Designing a nanobody against a RelE/ParE family toxin

Our target is a RelE/ParE family toxin from Duganella, part of a type II toxin-antitoxin system. The site is a mostly helical surface in the first half of the chain, with a short strand beside it.

Here is the target: MTLPITFDPAATADVVDAVHWYEGQRKGLGARFYAEMTRVVKLAAAHPLRYPLTQSDIRRISLHRFPYSIYFRVEPKRLVVLAVFHARRNPSRLTP

And here is our starting nanobody: QVQLVESGGGLVQPGGSLRLSCAASGFTFIEIAIGWYRQAPGKQRELVARFLNGRPIGYADSVKGRFTISGDNAKNTVYLQMNSLKPEDTAVYYCNALLLDLGNSPSPKFYWGQGTQVTVSS

Structure prediction before any mutation:
Amino acid sequence: MTLPITFDPAATADVVDAVHWYEGQRKGLGARFYAEMTRVVKLAAAHPLRYPLTQSDIRRISLHRFPYSIYFRVEPKRLVVLAVFHARRNPSRLTP
Amino acid sequence: QVQLVESGGGLVQPGGSLRLSCAASGFTFIEIAIGWYRQAPGKQRELVARFLNGRPIGYADSVKGRFTISGDNAKNTVYLQMNSLKPEDTAVYYCNALLLDLGNSPSPKFYWGQGTQVTVSS
Repeated sequence: MTLPITFDPAATADVVDAVHWYEGQRKGLGARFYAEMTRVVKLAAAHPLRYPLTQSDIRRISLHRFPYSIYFRVEPKRLVVLAVFHARRNPSRLTP
Repeated sequence: QVQLVESGGGLVQPGGSLRLSCAASGFTFIEIAIGWYRQAPGKQRELVARFLNGRPIGYADSVKGRFTISGDNAKNTVYLQMNSLKPEDTAVYYCNALLLDLGNSPSPKFYWGQGTQVTVSS
């Protein structure tokens, strides 16, 4: 069973920033980032309690091919994406 | 088809003001990020101000306090009010729309206007 997904305005802004940044680096890279982000959010919505808490009721899932993590909260009737953040350290964690 | 048409550019003295307009057509508001970008000769295009679903959500540090983004839904138009203009603000200003169907579609849609020249002569 997959929860409906909602993005907070701040998380939407995070996504917009990342998509524009990657597209500016190489044509099509923003779309690849967005496709991977979408796949990962859907995976979290299908298995919402699988992913570890970081603080309070906030959970995290990381993208595979980009140095980003998605922070979300699980509510009884939906998954709310709170942030889409770049990893701040260690470039060896990810490759495009 | 989405179309974006910028207007309001021109030549202005330092300290002056201009108001740019971005008239949009061919879309409905679904998670739409509309923003102003600028590109000076020999430089990369940079974000100036961003508008999301009727709210300002970001300004470049170099323009904070001087530029204001706003919108008029009845006219389907986004504005950039530029005050206290400096020679460093000289650039082609572009309007951009990024249409996202968050959580549903894996495909973003990018639309750019043709740009409007702003020149601040010292």

We number each chain sequentially, without an antibody numbering scheme. Every structure and every effect I describe comes from a prediction, and none is measured.

At the start, the nanobody's CDR3 loop lies across the target's V16, V19, Y34 and T38. Binder R50 forms a salt bridge with target D17, and binder Y37 hydrogen-bonds to target H20. Each mutant is built on the best design so far, which I call the template, and is compared with it. Substitutions are always in the binder.

Mutant 1. Versus the template, L52->V in CDR2 is predicted to bind worse. The shorter valine still reaches target T12. Elsewhere, binder A33 leaves target V16 and binder S105 loses a backbone hydrogen bond to target Y34, which may outweigh the new contacts that appear. We keep leucine.

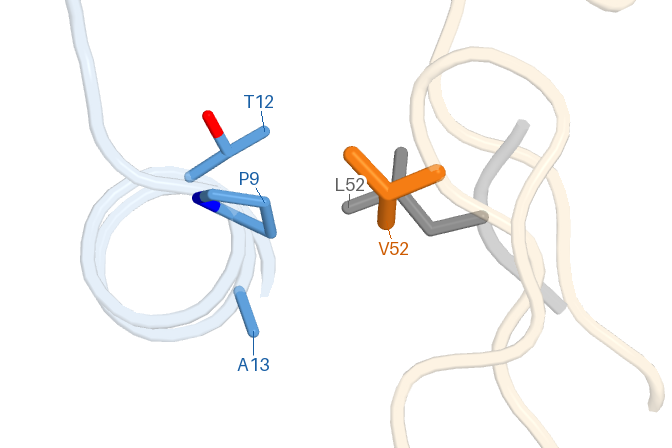
L52->V beside target P9, T12 and A13, with the old side chain gray, the new one orange and the target's residues blue. In every panel, a dashed line is a polar contact in that particular model; a bond that most other predictions lack is treated as absent in the text.

Mutant 2. The computed verdict on I57->P, also in CDR2, is improved binding. Isoleucine only grazes target A13, and proline has no lasting contact, but binder L47 and R50 now settle against target H20. Proline restricts the backbone, so it may help by shaping the loop. This becomes the template.

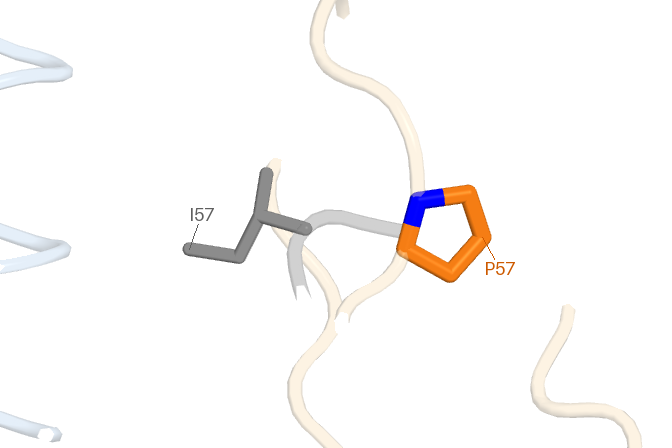
I57->P, with the old binder laid onto the new pose and no target residue close enough to draw.

Mutant 3. Under A33->S in CDR1, the predicted affinity moves upward. Serine keeps alanine's contact with target V16 and adds a hydrogen bond to target H20, while binder Y37 gains one to that histidine's backbone. A small hydroxyl seems well suited to this polar ring. We carry S33 forward.

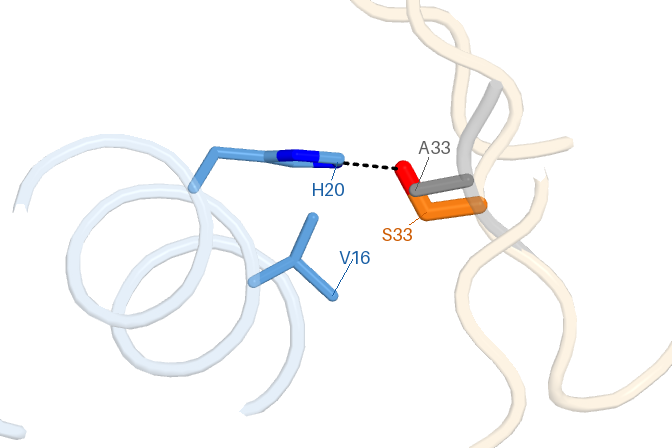
A33->S with target V16 and H20.

Mutant 4. For N96->H with P106->L, both in CDR3, we compute much weaker binding. Position 96 only brushes target H20 with either side chain. Proline at 106 rests against target A35 and T38, whereas leucine retains just T38. That is a modest change for so large a drop, and we cannot assign it to either substitution.

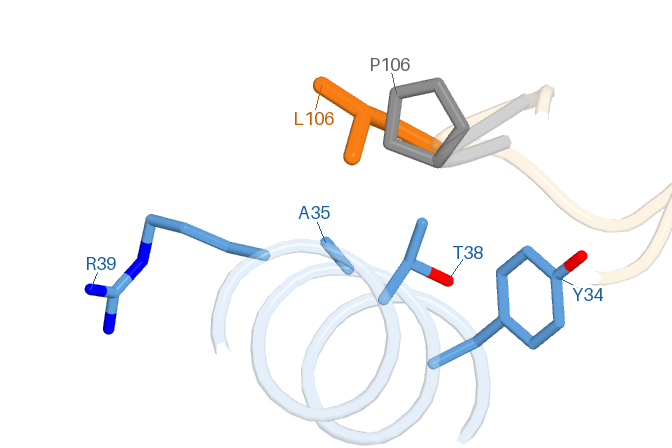
P106->L with target Y34, A35, T38 and R39.

Mutant 5. S105->L in CDR3 is predicted to be unfavorable for binding. Leucine reaches target F7, T38 and K42, but the backbone hydrogen bond from 105 to target Y34 disappears, as do those from binder D101 and L102. In this version of the loop, the new packing apparently fails to pay for them. The template stays.

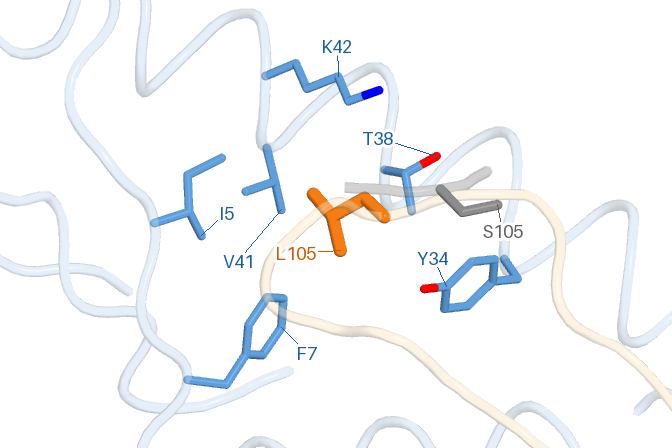
S105->L with target I5, F7, Y34, T38, V41 and K42.

Mutant 6. Once F110->K is made in CDR3, the binder is expected to grip far more loosely than the template. Phenylalanine lies against target V19 and E23. Lysine forms a salt bridge with E23 but gives up V19. An exposed charge pair competes with water, and is probably a poor replacement for nonpolar packing here.

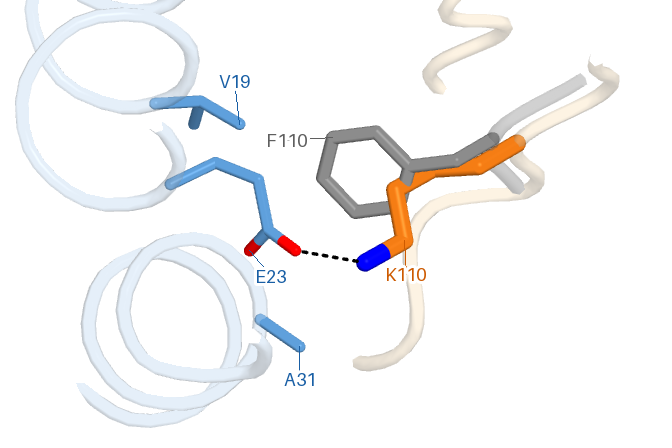
F110->K with target V19, E23 and A31.

Mutant 7. Compared with the template, S33->Y binds worse in the model. Tyrosine touches target V16 and H20, but serine's hydrogen bond to H20 is gone, and binder R50 shifts its packing from H20 to D17. Both side chains carry a hydroxyl, so its placement seems to be what matters. Serine stays.

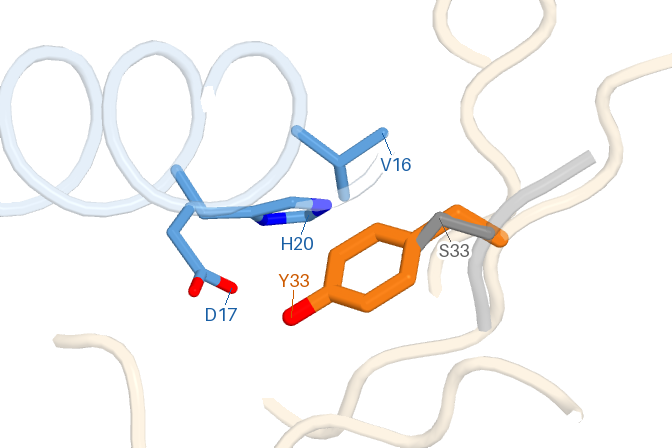
S33->Y with target V16, D17 and H20.

Mutant 8. The prediction for L98->V with S105->Y, both in CDR3, is sharply reduced binding. Valine keeps target V19 and H20 but no longer reaches V16. Tyrosine merely skims target Y34, and the backbone hydrogen bonds to Y34 from binder 101, 102 and 105 are lost. Either substitution could be responsible, and we keep neither.

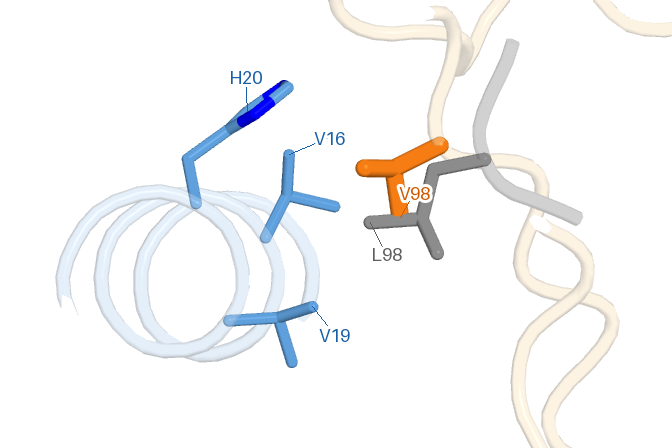
L98->V with target V16, V19 and H20.

Mutant 9. With L98->V and L100->Y in CDR3, the modelled affinity goes down. Valine again falls short of target V16, while tyrosine extends the reach of position 100 from target Y34 to T12 and V16. Farther along, binder N104 and P106 let go of target K42, A35 and T38. The pair may be displacing that part of the loop.

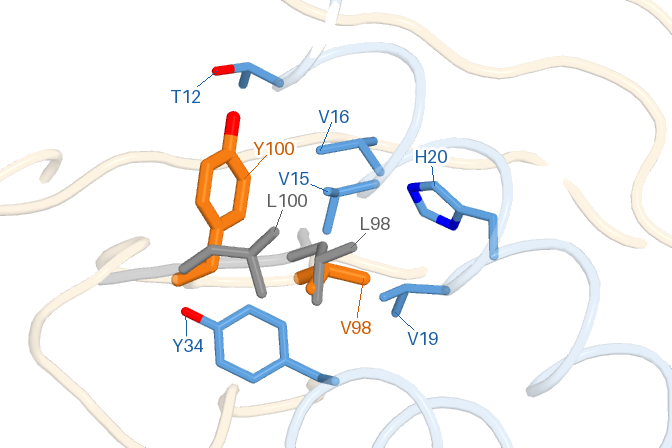
L98->V and L100->Y with target T12, V15, V16, V19, H20 and Y34.

Mutant 10. Computed for G35->L in CDR1 with N96->L in CDR3: weaker binding. Both original residues sit just at the edge of target H20. L35 now presses against it, and L96 has no stable contact. Binder Y37 loses its hydrogen bond to the H20 backbone and R50 leaves the histidine, which suggests crowding. The template is unchanged.

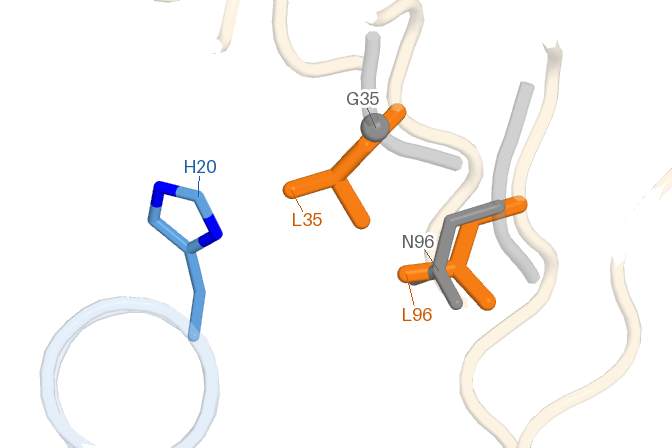
G35->L and N96->L with target H20.

Mutant 11. P108->I with F110->I, both in CDR3, is favorable for predicted binding. The two positions swap partners: 108 moves from target A31 to V19 while keeping Y34, and 110 moves from V19 to A31 while keeping E23. Unlike the lysine mutant, this pair keeps V19 covered with a nonpolar side chain, a plausible advantage. Both isoleucines enter the template and share the credit.

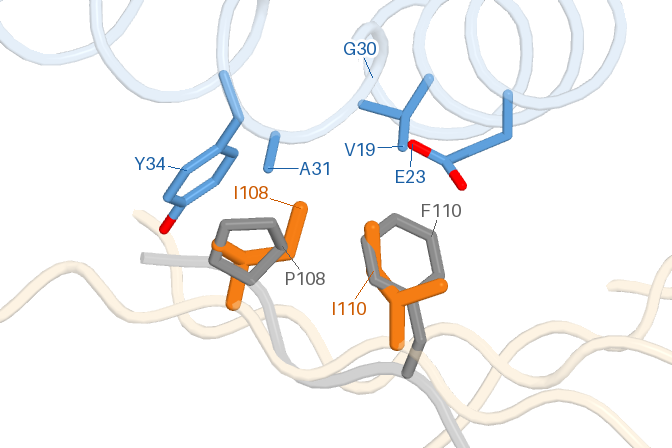
P108->I and F110->I with target V19, E23, G30, A31 and Y34.

Mutant 12. After N104->I in CDR3, the model has the binder holding on more loosely. In the current template, the asparagine hydrogen-bonds to the backbone of target I5, in the strand. Isoleucine's side chain cannot do that and finds no replacement contact, which likely explains the loss. We retain asparagine.

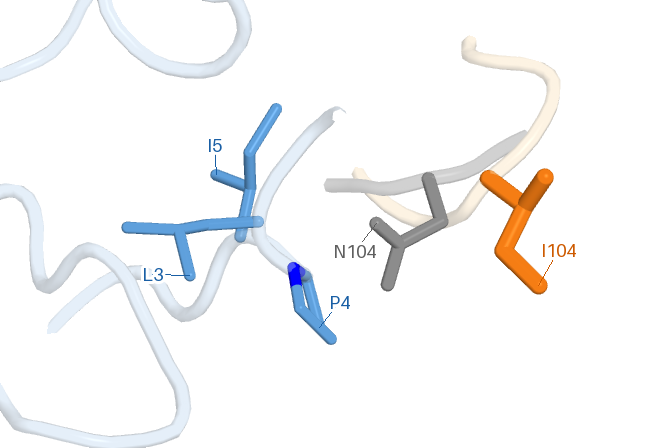
N104->I with target L3, P4 and I5.

Mutant 13. Relative to the template, Y59->F in CDR2 is predicted to bind about equally well. Tyrosine hardly meets target T95, near the end of the chain. Phenylalanine lies against target P96, and its backbone hydrogen-bonds to that of T95. These peripheral contacts seem to add little, and the template stays.

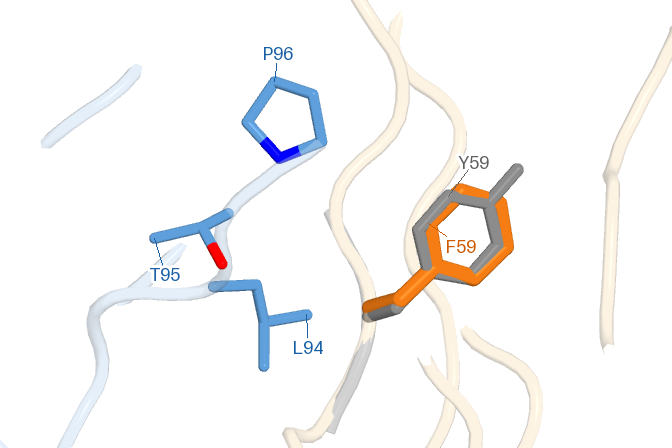
Y59->F with target L94, T95 and P96.

Mutant 14. The computed verdict on P106->S is essentially unchanged binding. Proline now touches target Y34, T38 and K42, and serine keeps only T38. The loop also trades hydrogen bonds: binder L102 replaces S107 as a partner of Y34, and N104 switches from target I5 to K42. The changes may simply cancel. We stay with the template.

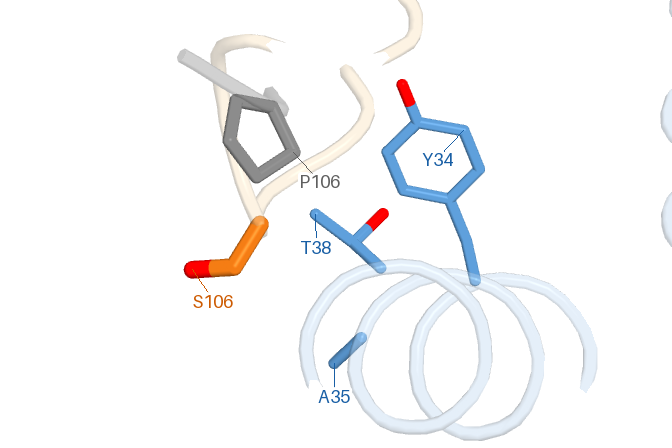
P106->S with target Y34, A35 and T38, the old binder laid onto the new pose.

Mutant 15. Under G58->A in CDR2 and L98->M in CDR3, the predicted affinity falls. Methionine touches target V19 and H20 just as leucine does, and alanine loses only glycine's marginal contact with target T95. The contacts do not explain this result. Neither substitution is kept.

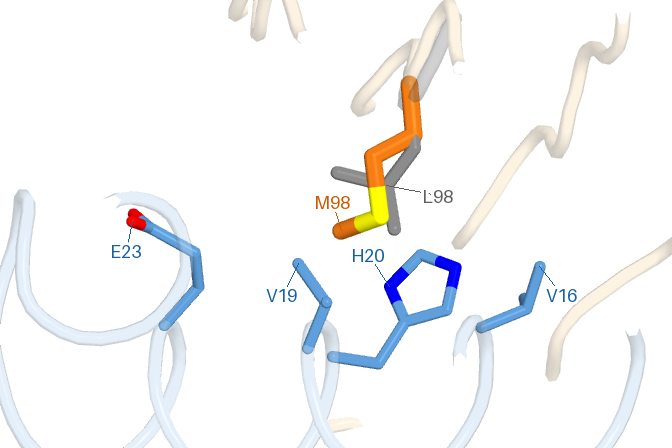
L98->M with target V16, V19, H20 and E23.

Mutant 16. For P57->F with Y59->T, the calculation gives much weaker binding. Phenylalanine reaches target P9, A10 and A13, where proline has no partner, and threonine loses the faint contact with T95. The whole pose shifts, and binder S33 and Y37 lose their hydrogen bonds to target H20 and its backbone, respectively. The new contacts may come at the expense of the central ones.

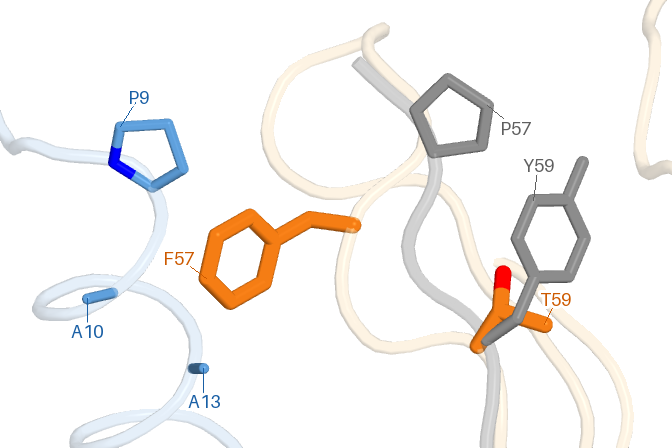
P57->F and Y59->T with target P9, A10 and A13, the old binder laid onto the new pose.

Mutant 17. P57->T alone is strongly unfavorable for predicted binding. Threonine only skims target D17, and binder R55 leaves target A13. Such small contact changes hardly account for the drop, but the result fits the idea that proline holds CDR2 in a useful shape. Proline stays.

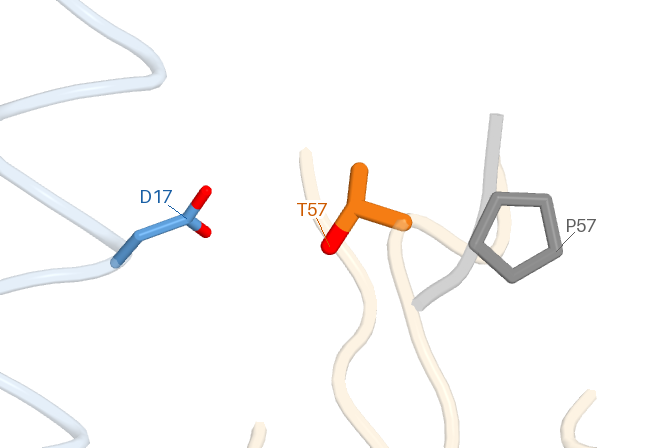
P57->T with target D17.

Mutant 18. Once P57->G and the CDR3 substitution L102->Y are made, we expect a far looser grip. Glycine, like proline, has no lasting contact, but it frees the backbone. Leucine at 102 nestles among target F7, T12, V15 and Y34, and tyrosine holds on to none of them. Lost rigidity and lost packing are both plausible causes, and this mutant cannot separate them.

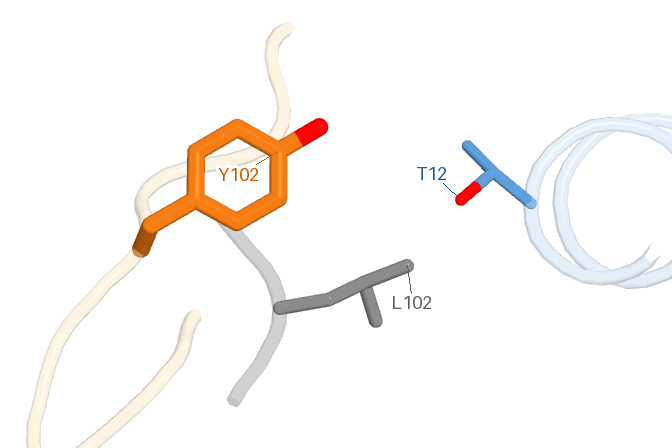
L102->Y with target T12, the old binder laid onto the new pose.

Mutant 19. Versus the template, S105->L with P106->R is predicted to bind better. Serine has no stable contact in this template, whereas leucine reaches target I5, F7, T38 and K42. Arginine gives up proline's packing but makes a backbone hydrogen bond to target Y34, which may offset those lost by binder D101 and S107. Recall that S105->L alone lowers predicted binding in mutant 5. The difference could come from R106, from the isoleucines added since, or from both. We keep the pair.

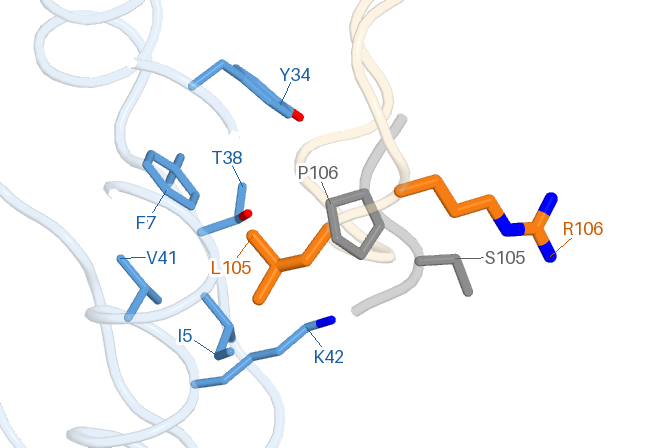
S105->L and P106->R with target I5, F7, Y34, T38, V41 and K42.

That last mutant is our best design. It carries A33->S, I57->P, S105->L, P106->R, P108->I and F110->I, and is predicted to bind far better than the start, with an interface the model is confident about.

Here is its sequence: QVQLVESGGGLVQPGGSLRLSCAASGFTFIEISIGWYRQAPGKQRELVARFLNGRPPGYADSVKGRFTISGDNAKNTVYLQMNSLKPEDTAVYYCNALLLDLGNLRSIKIYWGQGTQVTVSS

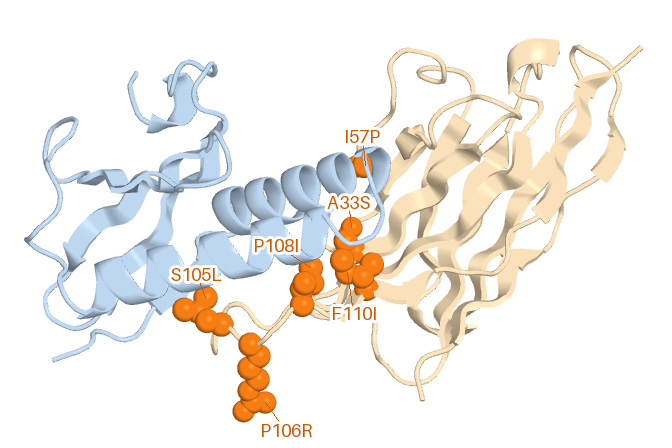
The whole final complex, with the target pale blue, the binder pale orange and the side chains that differ from the start as orange spheres.

So what does this target want? The predictions favor a CDR3 that spreads aliphatic side chains over its nonpolar surface. Binder L98 and L100 cover the area around target V16, L102 and L105 meet target F7 from the tip of the loop, and I108 and I110 cover target V19 and A31. Target Y34 takes both packing and a backbone hydrogen bond from this loop.

Around target H20, the predictions favor well-placed hydrogen bonds, from a small serine at binder 33 and the framework's Y37, with binder R50 alongside pairing with target D17. They also favor asparagine at binder 104 over isoleucine, and proline at 57, even though that proline makes no lasting contact.

They argue against extra bulk near target H20, shortening binder L52, and trading nonpolar packing at 110 for a salt bridge. Changes at binder 98 and 102 also fare poorly, though we only see them in pairs. Finally, the predictions favor judging each CDR3 substitution together with its neighbors, since the same leucine at 105 appears in both a losing mutant and our best design.